The target was an archaeal PIN domain-containing protein.

Target sequence: MKVNKVILDTNALLIPGKKGGRDIFSDLEHFLGSYDALIPSFVADEVRKLSETGRGQTKTAAKLALNQIIPKARLVEVDKGQRTVDSAILAFAQKSGAYVYTNDRGLRDRAKKRNILTIYISQKKYPKKSRHPKA

Starting nanobody, numbered sequentially along the chain: QVQLVESGGGLVQPGGSLRLSCVASGFTVSEAAMNWFRQAPGKEREFVAGVYAGSSKTYYADSVKGRFTVSRDDAKNTVYLQMNSLKPEDTGVYYCKRGGTYRGGELWGQGTQVTVSS

A model of the two together, with the target as the first chain:
């Protein structure tokens, strides 16, 4: 049985803890059915840093993510190397065959060029799946 | 079938130590993220400590950092939680959980009771 893999980026992990936040796991289940949520170590490290040095709602959301969100997902050690976080996410997605859950339009555009499917929340607050790039 | 079985709980005085074991069946522990949670009476389950899939990298809740150590013995397909300097607030049922949502839902053990009381 095929299970869709989904990489969560830092901003996705902060969604539940922000005012008006959504239950990202319920969104993923609704959209994908069975799924395996993956969190690269460099994303978890970024969330941890925000929980320690962040401010206001971001700090609170990061602490919630560390305590409630991240431990429910599959944490995978991934060496980012010299890449930016976004480039490392795309490299990991390509290697693992995973979707990327992100609202960052720039990251979605770069994913499309690499035939990586994304999941994002539209301004109408429903998750959408990107179309597979032609060819 | 996939299964997690915790053991090693018990009654201990404040300042004492316990080591919990979580034996996995039906999958390879080294390939999975493995986490410990605990639940005090009348409260929600909370994260305690975990180890990343495919590595020995670990992470901890702030409340246990420096006192608890999570580890994995791949040869025995077992995850351990070494709990030192135990406090009454560490009392609860401790659960082992495989990270991620897999076919058939979440995989939790049945739990082991830890009671820290003078």
């Amino acid at each position: 049985m095929k299970v869709n893999k989904v990489i969560l980026d830092t901003n996705a992990l902060l969604i539940p803890g922000k005012k008006g936040g959504r239950d990202i796991f319920s969104d993923l289940e609704h959209f994908l059915g069975s799924y395996d949520a993956l969190i690269p170590s460099f994303v978890a490290d970024e969330v941890r840093k925000l929980s320690e040095t962040g401010r206001g709602q971001t700090k609170t959301a990061a602490k919630l993510a560390l305590n409630q969100i991240i431990p429910k997902a599959r944490l995978v050690e991934v060496d980012k190397g010299q890449r930016t976080v976004d480039s490392a996410i795309l490299a990991f997605a390509q290697k693992s065959g995973a979707y990327v859950y992100t609202n960052d339009r720039g990251l979605r555009d770069r994913a499309k060029k690499r035939n990586i499917l994304t999941i994002y929340i539209s301004q109408k607050k429903y998750p959408k799946k990107s179309r597979h790039p032609k060819a | 079938q996939v299964q997690l079985v915790e053991s090693g709980g018990g009654l201990v005085q404040p300042g004492g130590s316990l080591r919990l074991s979580c034996v996995a069946s039906g999958f390879t522990v080294s390939e999975a993220a493995m986490n410990w949670f605990r639940q005090a009476p009348g409260k929600e389950r909370e994260f305690v400590a975990g180890v990343y899939a495919g590595s020995s990298k670990t992470y901890y809740a702030d409340s246990v950092k420096g006192r608890f150590t999570v580890s994995r013995d791949d040869a025995k397909n077992t995850v351990y939680l070494q709990m030192n300097s135990l406090k009454p607030e560490d009392t609860g049922v401790y659960y082992c959980k495989r990270g991620g949502t897999y076919r058939g839902g979440e995989l939790w053990g049945q739990g082991t009771q830890v009671t820290v009381s003078s």

All structures and binding effects described here came from computation, not experiment.

The first mutant was A33R/S55M. The binder's A33, in CDR1, lay against target R74, and its S55, in CDR2, hydrogen-bonded to target E77. Compared with the starting design, the pair produced much looser predicted binding and was dropped. The mutant could not be placed reliably. Arginine may have been crowded or repelled by R74, and methionine gave up a hydroxyl, but their effects could not be separated.

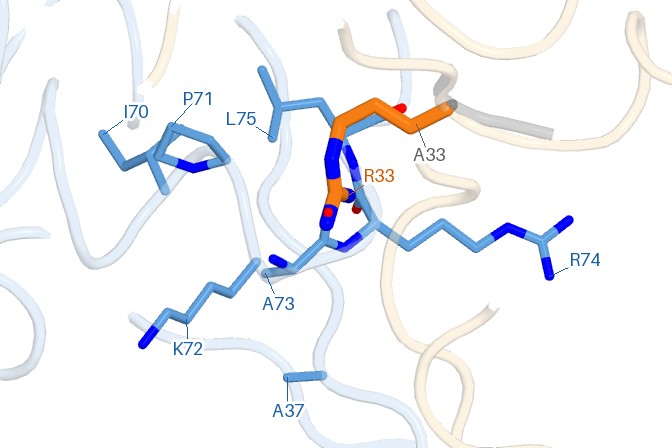
A33R overlaid on the earlier pose near target P71 to L75, with the old side chain gray, the new one orange and target residues blue. Each close-up shows one of several predicted models, with close polar atoms joined by dashes; a bond that most other predictions lack is treated as absent in the text.

Y52->F altered a CDR2 tyrosine that rested on target S41, L75, V76 and E77. With it applied, binding was predicted to be reduced, and the starting design remained the current lead. No dependable pose emerged. Only a hydroxyl had been removed, which suggested that it mattered at this partly polar patch, although it had no identified hydrogen bond.

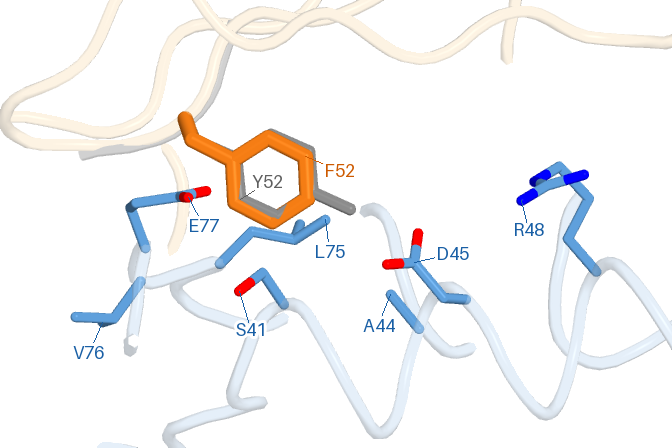
Y52->F beside target S41, L75, V76 and E77.

A53->F enlarged a CDR2 residue whose backbone hydrogen-bonded to that of target L75. The substitution greatly weakened predicted affinity and was not kept. The binding position became uncertain, perhaps because a rigid ring could not fit where the two backbones met.

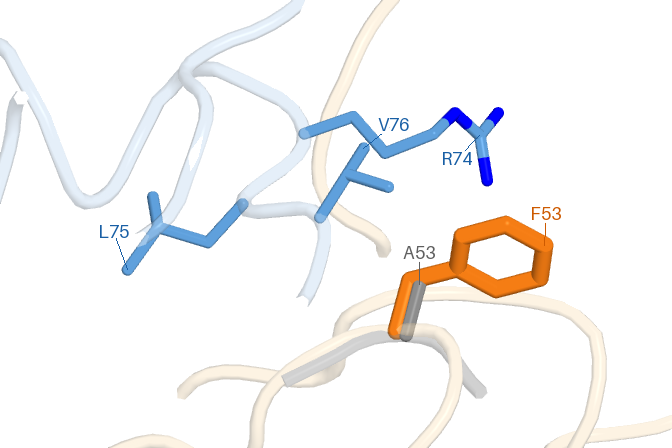
A53->F beside target R74, L75 and V76.

A33S/A53E replaced both alanines along the target's strand, one touching R74 and the other paired with the L75 backbone. Following these substitutions, the binder was expected to bind far more tightly, and it became the current lead. S33 touched target L75 and hydrogen-bonded to its backbone. E53 formed a salt bridge with target R74, leaned on R74 and V76, and made backbone bonds to both L75 and E77. A small hydroxyl and a complementary charge both appeared to suit this strand, though neither could take sole credit.

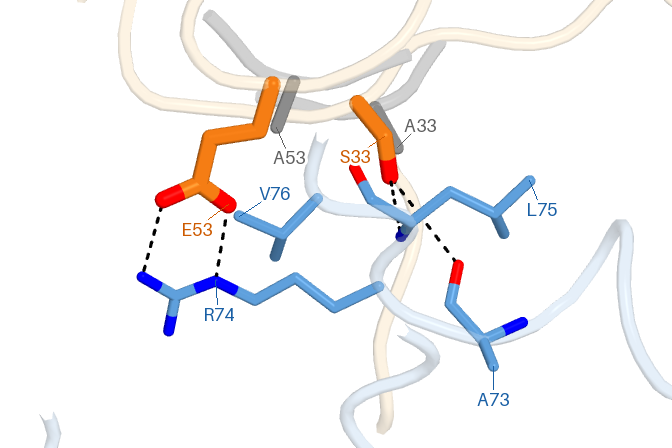
A33S/A53E beside target A73, R74, L75 and V76.

Y59->D exchanged a CDR2 ring that lay on target L75 for a short acid. Compared with the current lead, it produced tighter modelled binding and was carried forward. D59 formed a salt bridge with R48 on a target helix, which probably outweighed the lost ring contact. Elsewhere, binder R45 gained a backbone hydrogen bond to target Q68, and binder Y102 reached target F25.

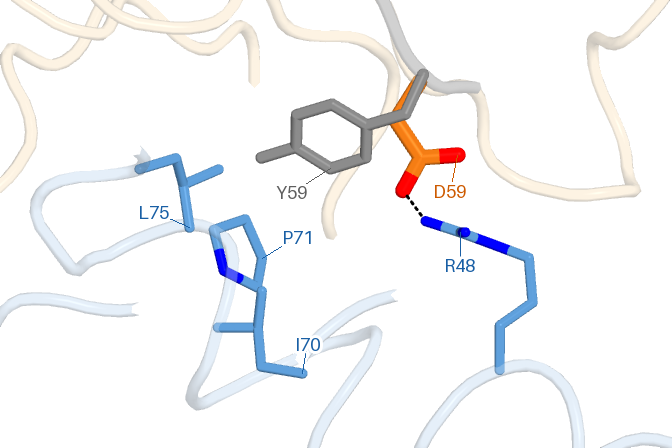
Y59->D beside target R48, I70, P71 and L75.

S33->L replaced the serine that now touched target L75 and hydrogen-bonded to the backbone of A73 and L75. With it applied, predicted binding was sharply reduced, so serine stayed. No trustworthy complex was obtained. Leucine could not make the hydroxyl's bonds and was probably too large to sit so near the target's main chain.

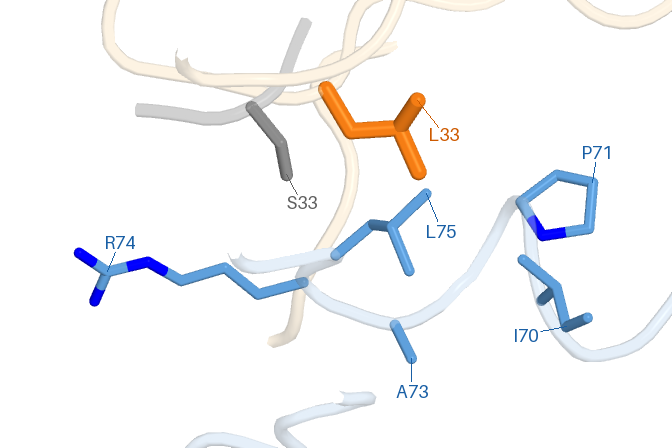
S33->L beside target P71, A73, R74 and L75.

N35S/Y102K changed two loops. In CDR1, N35 touched target P71 and hydrogen-bonded to its backbone, while in CDR3, Y102 lay against target F25, Y35 and K72. The pair left predicted affinity about as it was and was not adopted. S35 kept the bond to P71, K102 found no lasting partner, and binder R103 gained a backbone bond to target S34. The aromatic contacts thus seemed dispensable, unless the other changes compensated.

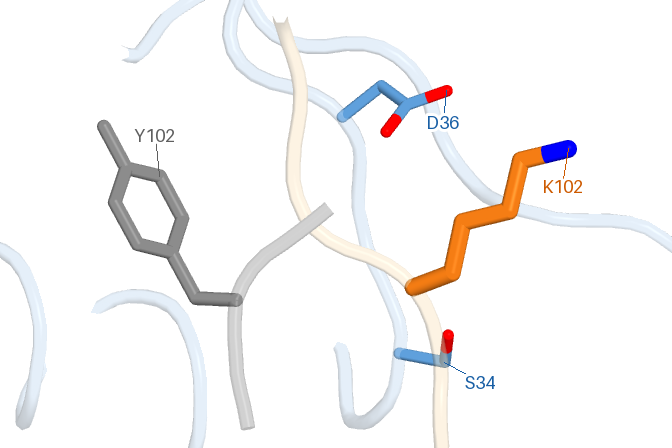
Y102->K near target S34 and D36, with the old binder overlaid on the new pose.

T101H/Y102Q altered adjacent CDR3 residues. T101 made both a backbone and a side-chain hydrogen bond to target D36, and Y102 still touched target F25, Y35 and K72. Following these substitutions, the binder was expected to bind about as tightly as the current lead, which was retained. H101 kept only the backbone bond, and Q102 merely grazed target Y35. This stretch apparently depended little on its side chains.

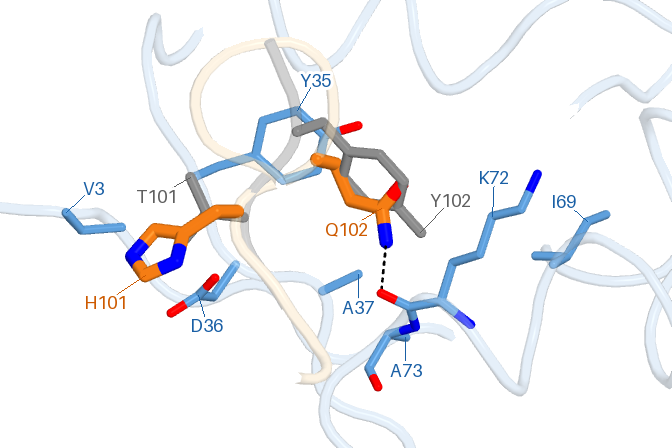
T101H/Y102Q near target Y35, D36 and K72.

E53->F replaced the glutamate that bridged to target R74, touched V76 and shared a backbone bond with L75. Compared with the current lead, it produced far looser predicted binding and was discarded. The pose was unresolved. Phenylalanine had also fared badly in place of alanine, so the ring itself was probably a problem beyond the loss of charge.

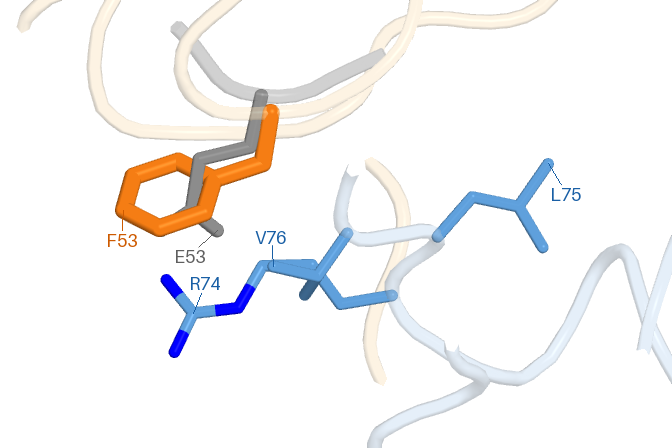
E53->F beside target R74, L75 and V76.

Y52K/D59Y removed the binder's tyrosine from target S41, L75 and V76, along with its aspartate opposite target R48. With both applied, modelled binding was greatly reduced, and neither was kept. No convincing arrangement was found. Returning to Y59 undid an earlier gain, and lysine likely suited the nonpolar L75 and V76 poorly, but the share of each was unknown.

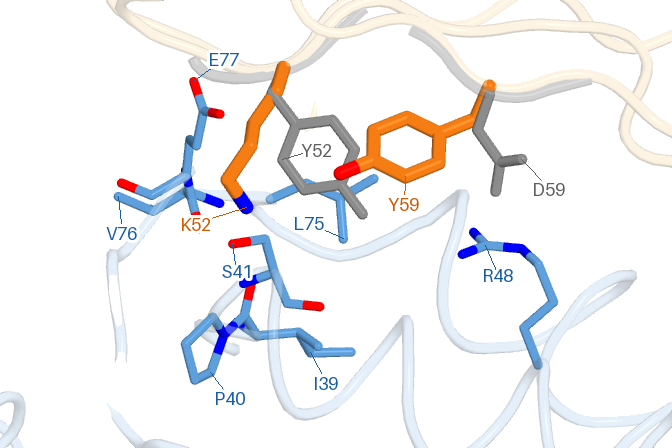
Y52K/D59Y overlaid on the earlier pose near target S41, R48, L75 and V76.

Y52->M put a flexible, nonpolar chain in place of the ring on target S41, L75 and V76. It weakened predicted affinity, and tyrosine was retained. M52 reached the same residues plus E77, but its neighbours rearranged. Binder S55 lost its hydrogen bond to target E77, and binder K57 left target S41 and D45 to pair with E77, whose backbone also bonded to binder E53. Together with the phenylalanine result, this suggested that the whole tyrosine, ring and hydroxyl, helped organize CDR2.

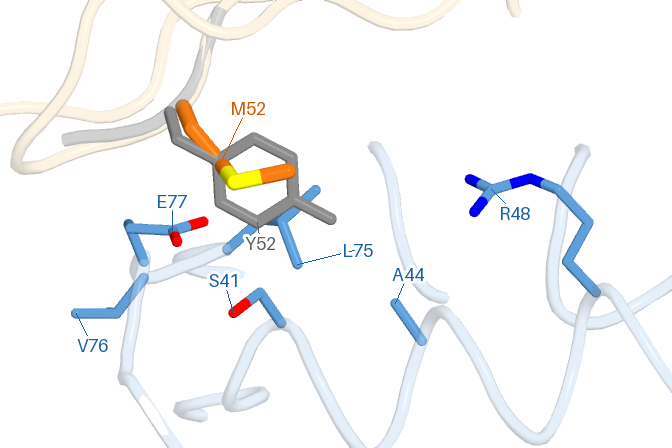
Y52->M beside target S41, L75, V76 and E77.

G100->K added a side chain where the CDR3 backbone hydrogen-bonded to the backbone of target K72. Following this substitution, the binder was expected to bind much less tightly, and glycine stayed. The backbone bond survived, and binder D62 came near the like-charged target E52. The contacts did not explain so large a loss. The loop may have needed glycine's small size or flexibility, or a positive charge may have been unwelcome near target K72 and R74.

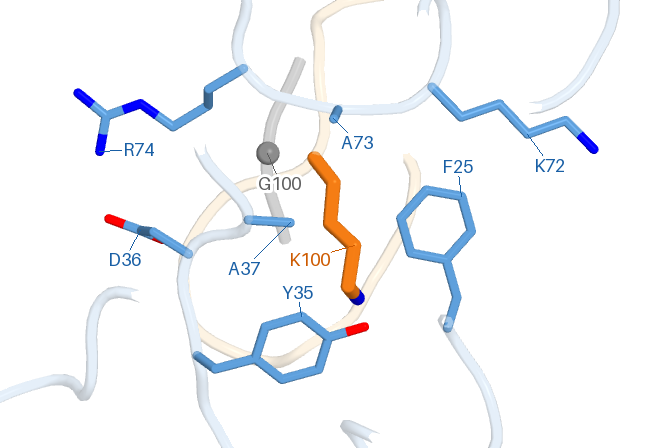
G100->K near target Y35, D36, K72 and R74.

D59->E lengthened the acid paired with target R48. Compared with the current lead, it produced roughly equivalent predicted binding and was not taken up. E59 kept the salt bridge but also approached target D45. The charge seemed to matter more than the exact length, with any benefit of reach perhaps offset by repulsion.

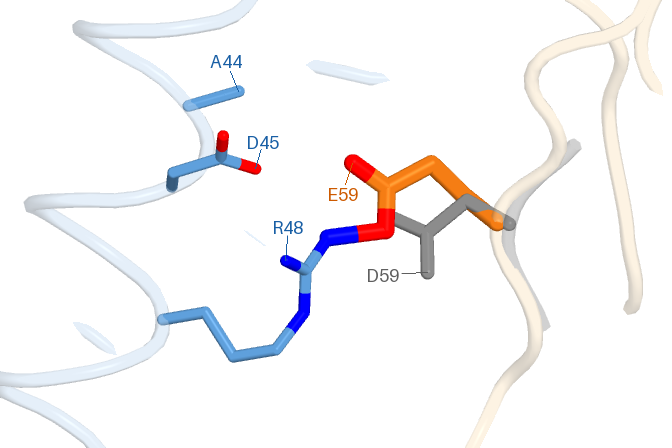
D59->E beside target A44, D45 and R48.

E53->D shortened the acid that lay along target R74 and V76 and bridged to R74. With it applied, computed binding was reduced, so glutamate remained. D53 kept the salt bridge, the V76 contact and the L75 backbone bond, but no longer nestled against R74, and binder S33 lost its bond to target A73. Glutamate's extra methylene probably let the charges pair without disturbing the nearby fit.

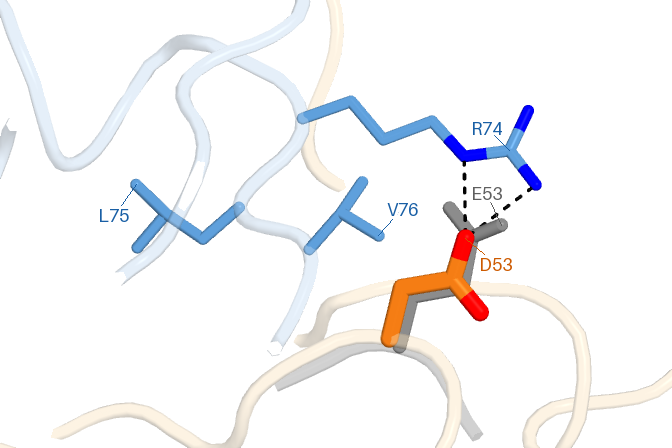
E53->D beside target R74, L75 and V76.

R103->G removed a CDR3 side chain that touched target E29 and formed a salt bridge with it. The substitution improved predicted affinity, and this mutant became the current lead. G103 only brushed target M1, V3 and D36. Binder Y102 moved from target F25 to R74 and gained a backbone bond to D36, while binder K97 lost its bond to the target K72 backbone and binder D62 neared target E52. Glycine may have freed the loop to settle in a way worth more than the salt bridge.

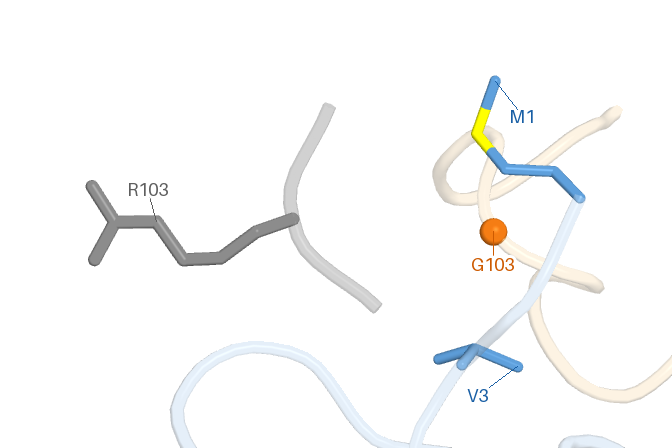
R103->G near target M1 and V3, with the old binder overlaid on the new pose.

D59->S replaced the acid bridging to target R48 with a small neutral residue. Following it, the binder was expected to bind less tightly than the current lead, and aspartate was kept. S59 scarcely reached R48, and binder Y102 slipped back from target R74 and D36 to F25. Since both acids outperformed tyrosine or serine here, the benefit most likely came from negative charge rather than from removing bulk.

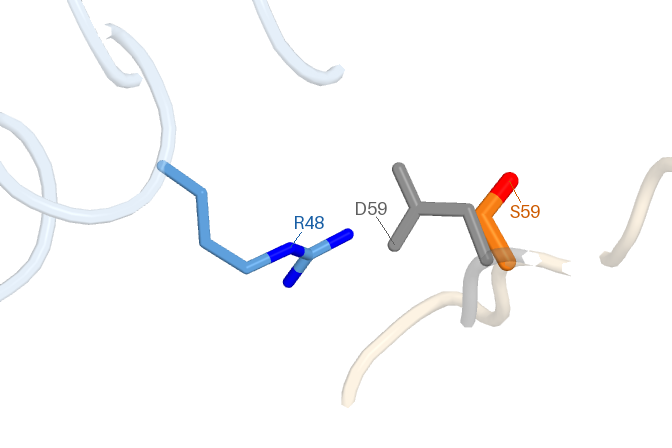
D59->S beside target R48.

The best design overall carried A33S/A53E/Y59D/R103G. It had a confidently modelled interface and was predicted to bind far more tightly than the starting nanobody.

Final sequence: QVQLVESGGGLVQPGGSLRLSCVASGFTVSEASMNWFRQAPGKEREFVAGVYEGSSKTDYADSVKGRFTVSRDDAKNTVYLQMNSLKPEDTGVYYCKRGGTYGGGELWGQGTQVTVSS

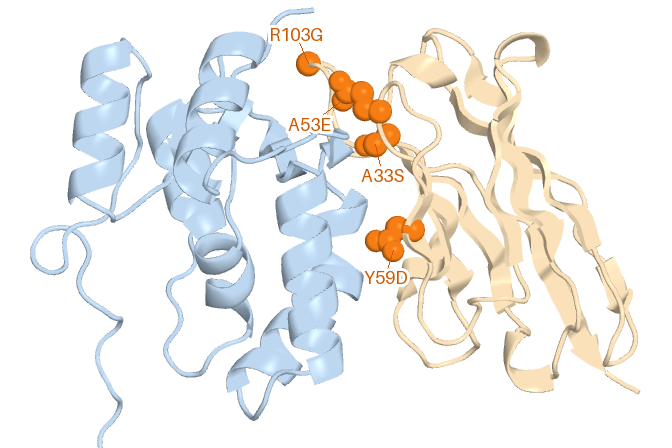
The final complex, with the target pale blue, the binder pale orange and the side chains that differ from the start as orange spheres.

The predictions favored a binder that fitted closely along target P71 to E77 and paired with its backbone. At binder position 33 they favored a small residue, with serine supplying hydrogen bonds to target A73 and L75. Position 52 did best with tyrosine over target S41, L75 and V76. Two acids answered the target's arginines: glutamate in preference to aspartate at 53 for R74, and either acid at 59 for R48. In CDR3, glycine was favored at 100, against the target K72 backbone, and at 103.

Binder F37, F47 and W108 covered target P71 and K72, and binder K57 paired with target D45, but these were never varied. Binder positions 35, 101 and 102 tolerated the paired substitutions tried, keeping hydrogen bonds to the P71 backbone and to D36 of the target. The predictions argued against bulk at 33, an aromatic ring at 53, lysine at 100, any of the tested replacements for Y52, and giving up the negative charge at 59.